# Designing an antibody Fv against a DUF2383 domain-containing protein

Target, a DUF2383 domain-containing protein from unclassified Eubacteriales: MVKKMIEMDENKNMYETLKFLLEDLTKQSNDIKNAYKHMYDNCKEYDKEIFQRMYTNGVKHYKMLKELLNTLYKMDYNDENETIKSYKKYDAEKCIMDTYDILDDYTKLYTNIEGKDIYKDMIFEIIQDLQKNISMLNLVYMGEE

Starting Fv, each chain numbered sequentially: VH: EVQLLESGGGLVQPGGSLRLSCAASGFSFEFYNMSWVRQAPGKGLEWVSAIDSYGGNTYYADSVKGRFTISRDNSKNTLYLQMNSLRAEDTAVYYCAKVRTGFDYWGQGTLVTVSS VL: DIQMTQSPSSLSASVGDRVTITCRASQSINSVVNWYQQKPGKAPKLLIYAYFLLRSGVPSRFSGSGSGTDFTLTISSLQPEDFATYYCQQFNFSGPTTFGQGTKVEIK

All structures and binding effects here are computed, not measured.

## The CDR3 loops and light-chain framework

Round 1. Assume heavy-chain Thr101Leu and light-chain Phe93Ser are introduced. Is binding predicted to drop?

Prediction: No, it stays about level, and the parent is kept. In CDR-H3, Thr101 touches target Phe20, while the longer leucine also reaches Leu21 and Asp24. In CDR-L3, serine gives up the phenylalanine's contacts with target Phe20 and Asp24. A gain on one loop may offset a loss on the other.

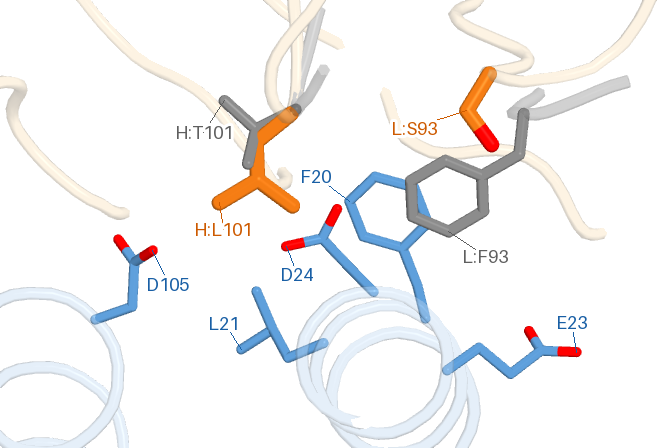
Heavy-chain Thr101Leu and light-chain Phe93Ser near target Phe20, Leu21 and Asp24, with old side chains gray, new ones orange and target residues blue. Throughout, dashed lines are the polar contacts of just the one model drawn; the text goes by what most predictions agree on, which may be fewer bonds.

Round 2. How does binding shift, if at all, with light-chain Tyr49Arg?

Prediction: It shifts sharply downward, so the parent stays. This framework tyrosine lies against target Lys108, and with arginine the complex cannot be modelled reliably. Swapping a ring that can support the lysine's hydrocarbon stem for another positive charge is a plausible cause.

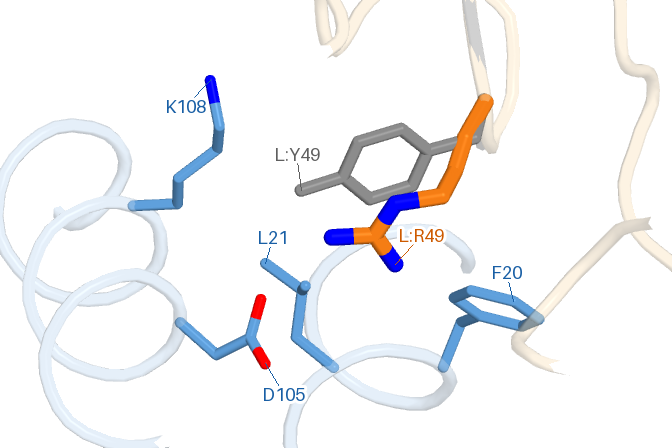
Light-chain Tyr49Arg, overlaid on the parent's pose, near target Leu21 and Lys108.

## The heavy-chain loops and their neighbours

Round 3. Do heavy-chain Phe31Gln and Arg100Lys together favour binding or disfavour it?

Prediction: They strongly disfavour it and are dropped. In the parent, Phe31 of CDR-H1 rests against target Asp31, Lys85 and Tyr87, and Arg100 of CDR-H3 forms salt bridges with target Asp24 and Asp105. The variant has no dependable binding position. Glutamine lacks the ring, and lysine keeps the charge without arginine's broad hydrogen-bonding head, so either could be responsible.

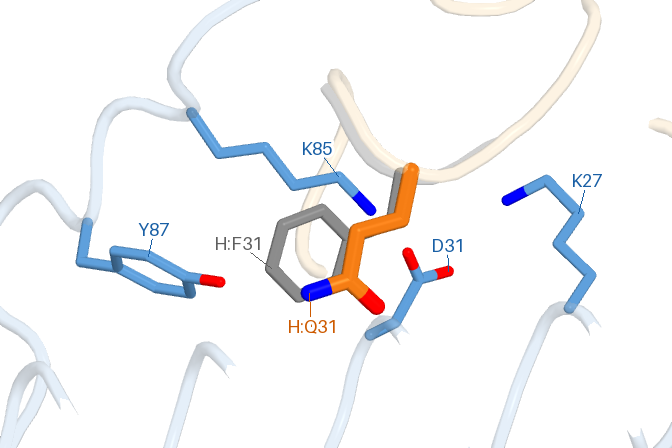
Heavy-chain Phe31Gln beside target Lys27, Asp31, Lys85 and Tyr87.

Round 4. Is the heavy-chain Phe31Pro variant a poorer binder than the parent?

Prediction: Yes, a far poorer one, and the parent stands. Besides its ring contacts, Phe31 hydrogen-bonds through its backbone to target Lys27. Proline removes the ring and constrains that backbone, and no convincing complex emerges. This change comes alone, so the position itself appears to matter.

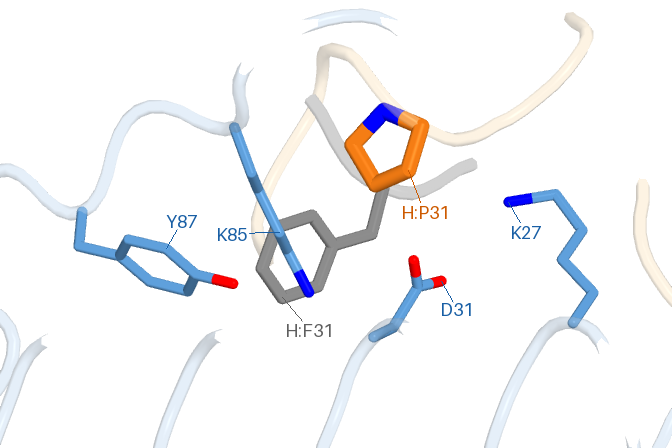
Heavy-chain Phe31Pro with target Lys27, Asp31, Lys85 and Tyr87.

Round 5. Would heavy-chain Gly55Asn disrupt binding?

Prediction: No, it enhances binding, and the variant becomes the parent. Glycine at this CDR-H2 position makes no lasting contact, whereas asparagine meets Asn81 in a target loop. Heavy-chain Ser53 also gains a hydrogen bond to target Lys27, and heavy-chain Tyr54 bonds to the backbone of target Asn78 and Asp79. The benefit may come from seating the whole loop better.

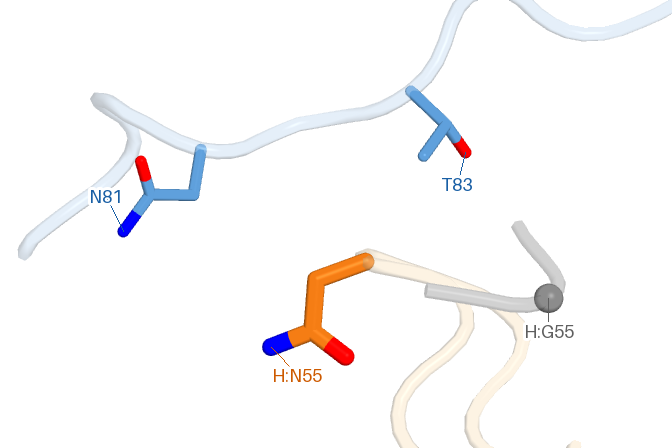
Heavy-chain Gly55Asn near target Asn81 and Thr83, with the earlier binder overlaid on the new pose.

Round 6. Would ordering heavy-chain Gly56Lys with light-chain Tyr49Ser give me a better binder than I have now?

Prediction: No, a much worse one, so neither is kept. Gly56 only grazes target Thr83, while Tyr49 now both contacts and hydrogen-bonds to target Lys108. The variant's placement is uncertain. Serine may be too short to replace the tyrosine, or lysine may crowd CDR-H2.

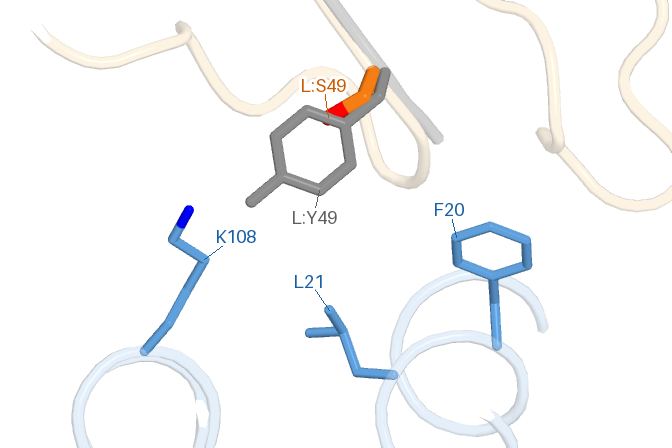
Light-chain Tyr49Ser, overlaid on the parent's pose, near target Leu21 and Lys108.

Round 7. Assume heavy-chain Ser28Asn is introduced. Is binding predicted to drop?

Prediction: No, it holds roughly steady, and the parent remains. Serine and asparagine both hydrogen-bond from CDR-H1 to target Asp98, so one small polar group seems to stand in for another. A new contact between heavy-chain Glu30 and target Ser86 brings no clear benefit.

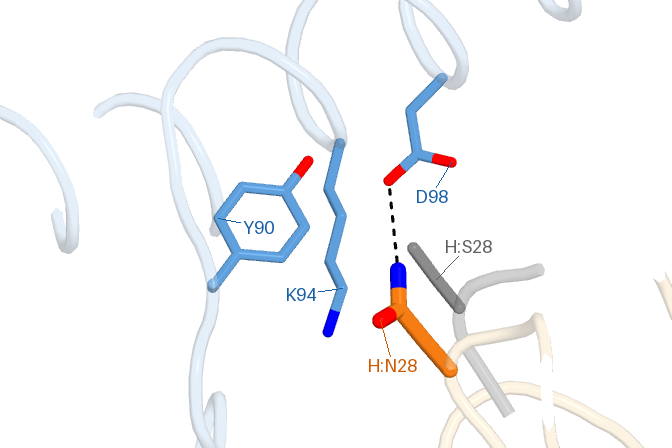
Heavy-chain Ser28Asn near target Tyr90, Lys94 and Asp98.

## Aromatic side chains at the interface

Round 8. How does binding shift, if at all, with heavy-chain Tyr32Ser and light-chain Phe91Tyr?

Prediction: It shifts far downward, and both are set aside. Tyr32 lightly brushes target Gln28 and Asp101, while serine holds no contact. Either ring at light-chain 91 meets target Phe20. Elsewhere, heavy-chain Arg100 loses its salt bridge to target Asp24 and its contact with Gln28. The missing ring or the added hydroxyl may unsettle that arginine.

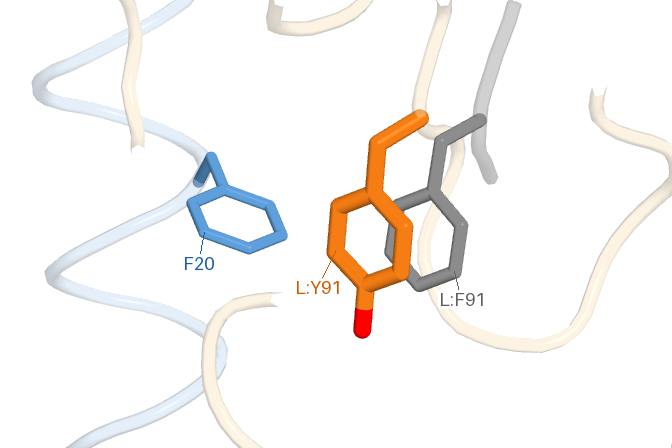
Light-chain Phe91Tyr beside target Phe20.

Round 9. Does light-chain Phe52Val favour binding or disfavour it?

Prediction: It heavily disfavours it, leaving the parent in place. Phe52 in CDR-L2 covers Met14 and Thr17 on a target helix, and the valine variant yields no trustworthy complex. Valine is also hydrophobic, but probably too short to cover the same surface.

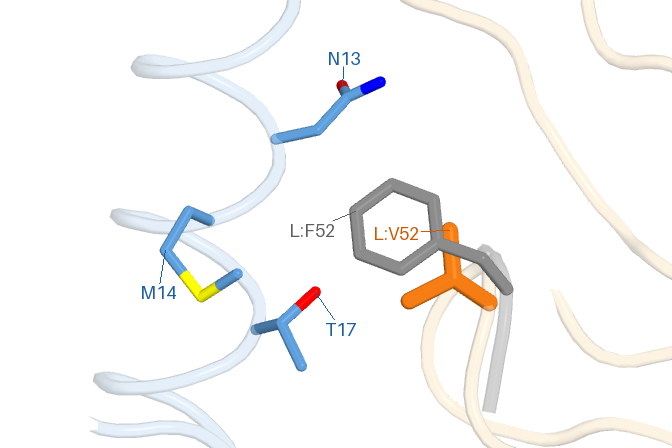
Light-chain Phe52Val near target Asn13, Met14 and Thr17.

Round 10. Is the variant with light-chain Tyr51Arg and Phe93His a poorer binder than the parent?

Prediction: Yes, much poorer, and it is discarded. In the parent, Tyr51 of CDR-L2 leans on target Asn13, and Phe93 lies across target Phe20, Glu23 and Asp24. Both replacements are more polar and may suit these surfaces less well, but without a reliable structure or separate variants, neither can be singled out.

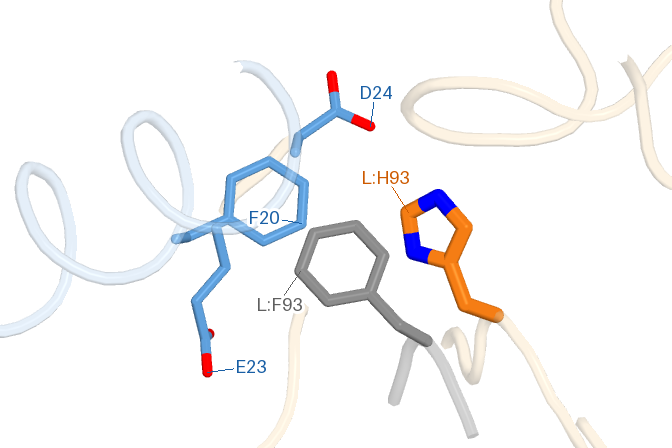
Light-chain Phe93His near target Phe20, Glu23 and Asp24.

Round 11. Would light-chain Phe93Tyr disrupt binding?

Prediction: Yes, severely, so the parent is unchanged. Adding just a hydroxyl to the ring that meets target Phe20, Glu23 and Asp24 leaves the binding position unresolved. Since serine was tolerated here alongside heavy-chain Thr101Leu, a poor fit for the longer, polar-tipped ring is a likelier reason than polarity alone.

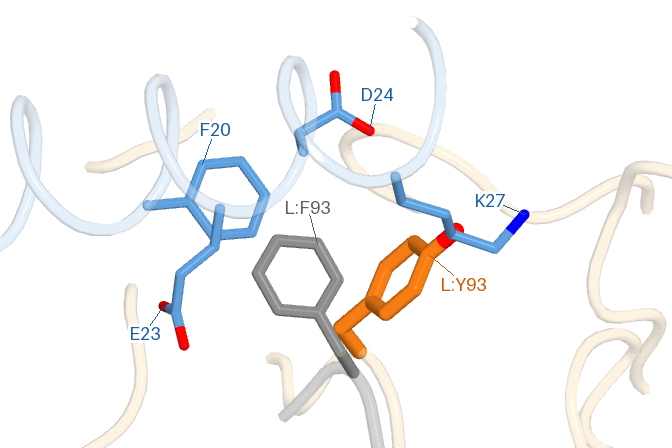
Light-chain Phe93Tyr near target Phe20, Glu23, Asp24 and Lys27.

## CDR-H1, CDR-H2 and the light-chain surface

Round 12. Would ordering heavy-chain Ser28Thr with light-chain Asn92Gly give me a better binder?

Prediction: Yes, a better one, and both changes enter the parent. Threonine keeps the hydrogen bond to target Asp98 and adds contact with Tyr90, plausibly through its extra methyl group. Neither residue at light-chain 92 steadily touches the target, though glycine could alter the shape of CDR-L3. Light-chain Tyr51 gains contact with target Glu16, while heavy-chain Ser75 loses a backbone hydrogen bond to target Lys88. The credit belongs to the pair.

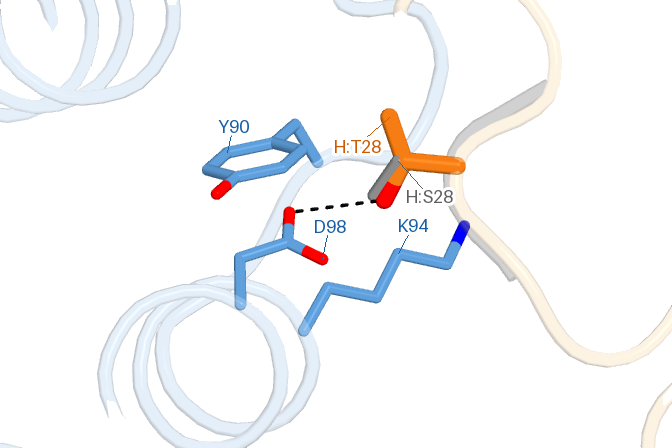
Heavy-chain Ser28Thr near target Tyr90, Lys94 and Asp98.

Round 13. Assume heavy-chain Tyr54Lys and light-chain Phe93Leu are introduced. Is binding predicted to drop?

Prediction: No, it rises, and both are carried forward. Lysine preserves the tyrosine's hydrogen bonds to the backbone of target Asn78 and Thr83. It trades contacts with target Asp79 and Glu82 for Lys27 and Tyr77, also hydrogen-bonding to Tyr77, so its flexible reach may suit this loop. Leucine retains the phenylalanine's contacts with target Phe20, Glu23 and Asp24. Heavy-chain Ser53 gains a backbone hydrogen bond to target Lys85, while heavy-chain Asn55 leaves target Asn81. Neither change is tested alone.

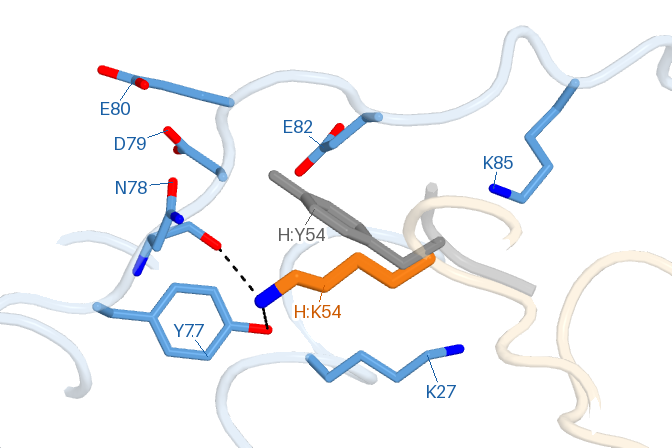
Heavy-chain Tyr54Lys among target Lys27, Tyr77, Asn78, Asp79 and Glu82.

Round 14. How does binding shift, if at all, with heavy-chain Thr28Arg and light-chain Leu93Val?

Prediction: It falls steeply, and the parent is retained. No credible complex is found. Arginine may be too bulky for threonine's place by target Tyr90 and Asp98, despite its complementary charge, or valine may fall short of leucine's contacts around target Phe20.

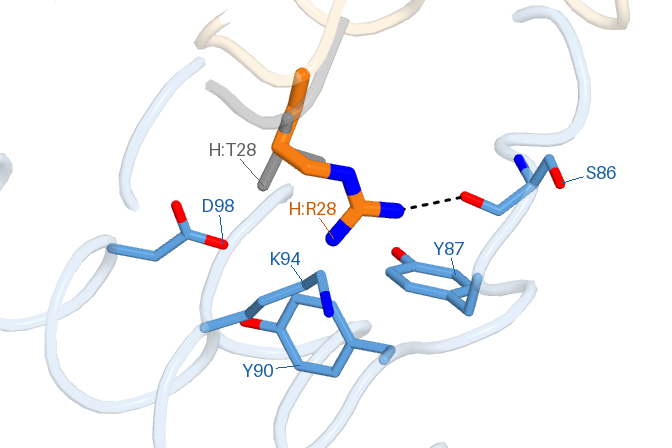
Heavy-chain Thr28Arg near target Tyr90, Lys94 and Asp98.

Round 15. Do light-chain Tyr49Asp and Ser56Tyr favour binding or disfavour it?

Prediction: They disfavour it greatly, and neither is adopted. Tyr49 now only skims target Leu21 and Lys108, and aspartate forms a salt bridge with that lysine. Tyrosine at 56 loses serine's faint contact with it. Heavy-chain Arg100 ends up near the like charge of target Lys108, and light-chain Tyr51 and Phe52 lose contact with target Asn13 and Met14, respectively. The salt bridge apparently cannot make up for this rearrangement.

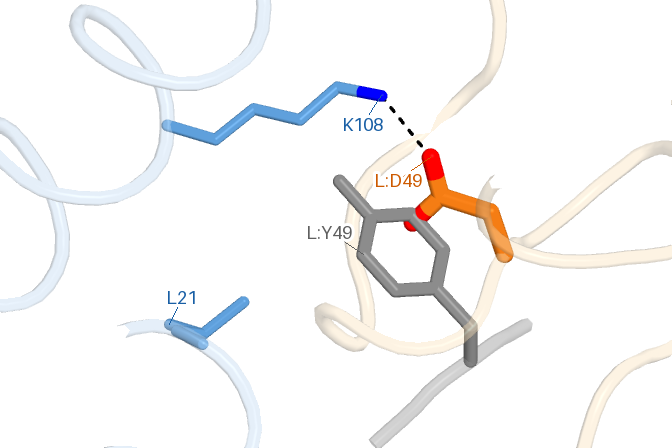
Light-chain Tyr49Asp beside target Leu21 and Lys108.

Round 16. Is the variant with heavy-chain Phe31Trp and light-chain Tyr51Trp a poorer binder than the parent?

Prediction: No, it is about equivalent, so the parent stays. Trp31 keeps the backbone hydrogen bond to target Lys27, adds one to Tyr87, and reaches Ile32 and Ala35 in place of Lys85 and Tyr90. At light-chain 51, contact moves from target Asn13 to Glu16 and Thr17. Heavy-chain Glu30 loses its hydrogen bond to target Ser86. The larger rings seem to exchange contacts without a net gain.

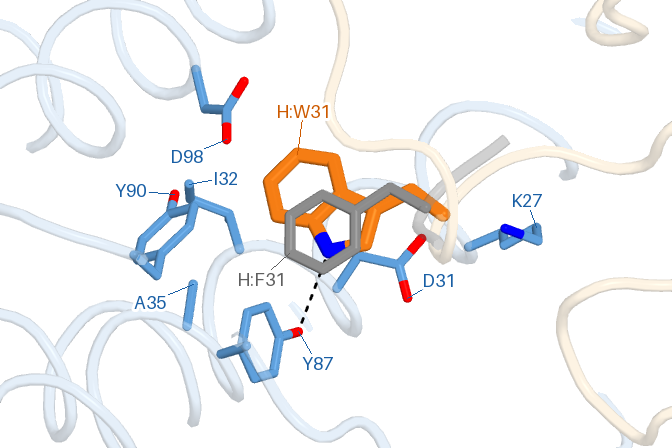
Heavy-chain Phe31Trp among target Lys27, Ile32, Ala35, Tyr87 and Tyr90.

## What this target wants

The best design, from round 13, is predicted to bind far better than the start. It carries heavy-chain Ser28Thr, Tyr54Lys and Gly55Asn, with light-chain Asn92Gly and Phe93Leu.

Final Fv: VH: EVQLLESGGGLVQPGGSLRLSCAASGFTFEFYNMSWVRQAPGKGLEWVSAIDSKNGNTYYADSVKGRFTISRDNSKNTLYLQMNSLRAEDTAVYYCAKVRTGFDYWGQGTLVTVSS VL: DIQMTQSPSSLSASVGDRVTITCRASQSINSVVNWYQQKPGKAPKLLIYAYFLLRSGVPSRFSGSGSGTDFTLTISSLQPEDFATYYCQQFGLSGPTTFGQGTKVEIK

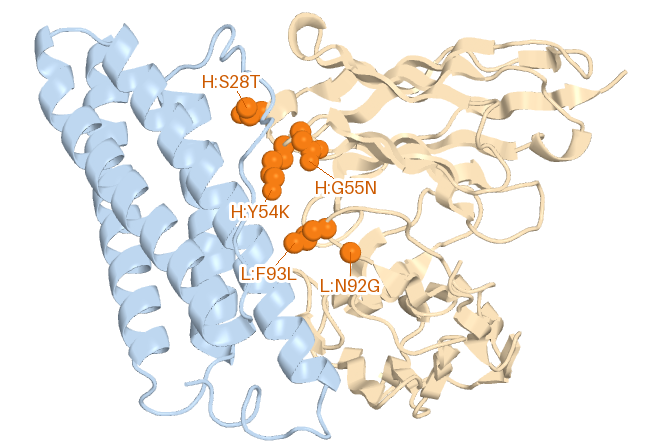
The final complex, with the target pale blue, the binder pale orange and side chains that differ from the start as orange spheres.

The predictions favour hydrophobic cover for the target helix bearing Met14, Thr17, Phe20 and Leu21. Light-chain Phe52 and Leu53 lie along it, while light-chain Val32, Phe91 and Leu93 join heavy-chain Thr101 around target Phe20. Leucine or phenylalanine suits light-chain 93, and tyrosine is preferred at light-chain 49, near target Lys108.

On the heavy chain, they favour an aromatic ring at 31 against target Tyr87, a compact hydrogen-bonding residue at 28 facing target Asp98, and arginine at 100 paired with target Asp105. CDR-H2 does best with Ser53, Lys54 and Asn55, the first two hydrogen-bonding to the target loop from Tyr77 to Lys85.

The clearest changes to avoid, each predicted to be costly on its own, are proline at heavy-chain 31 and, on the light chain, arginine at 49, valine at 52 and tyrosine at 93. The other unfavourable changes come in pairs, so their individual costs remain uncertain.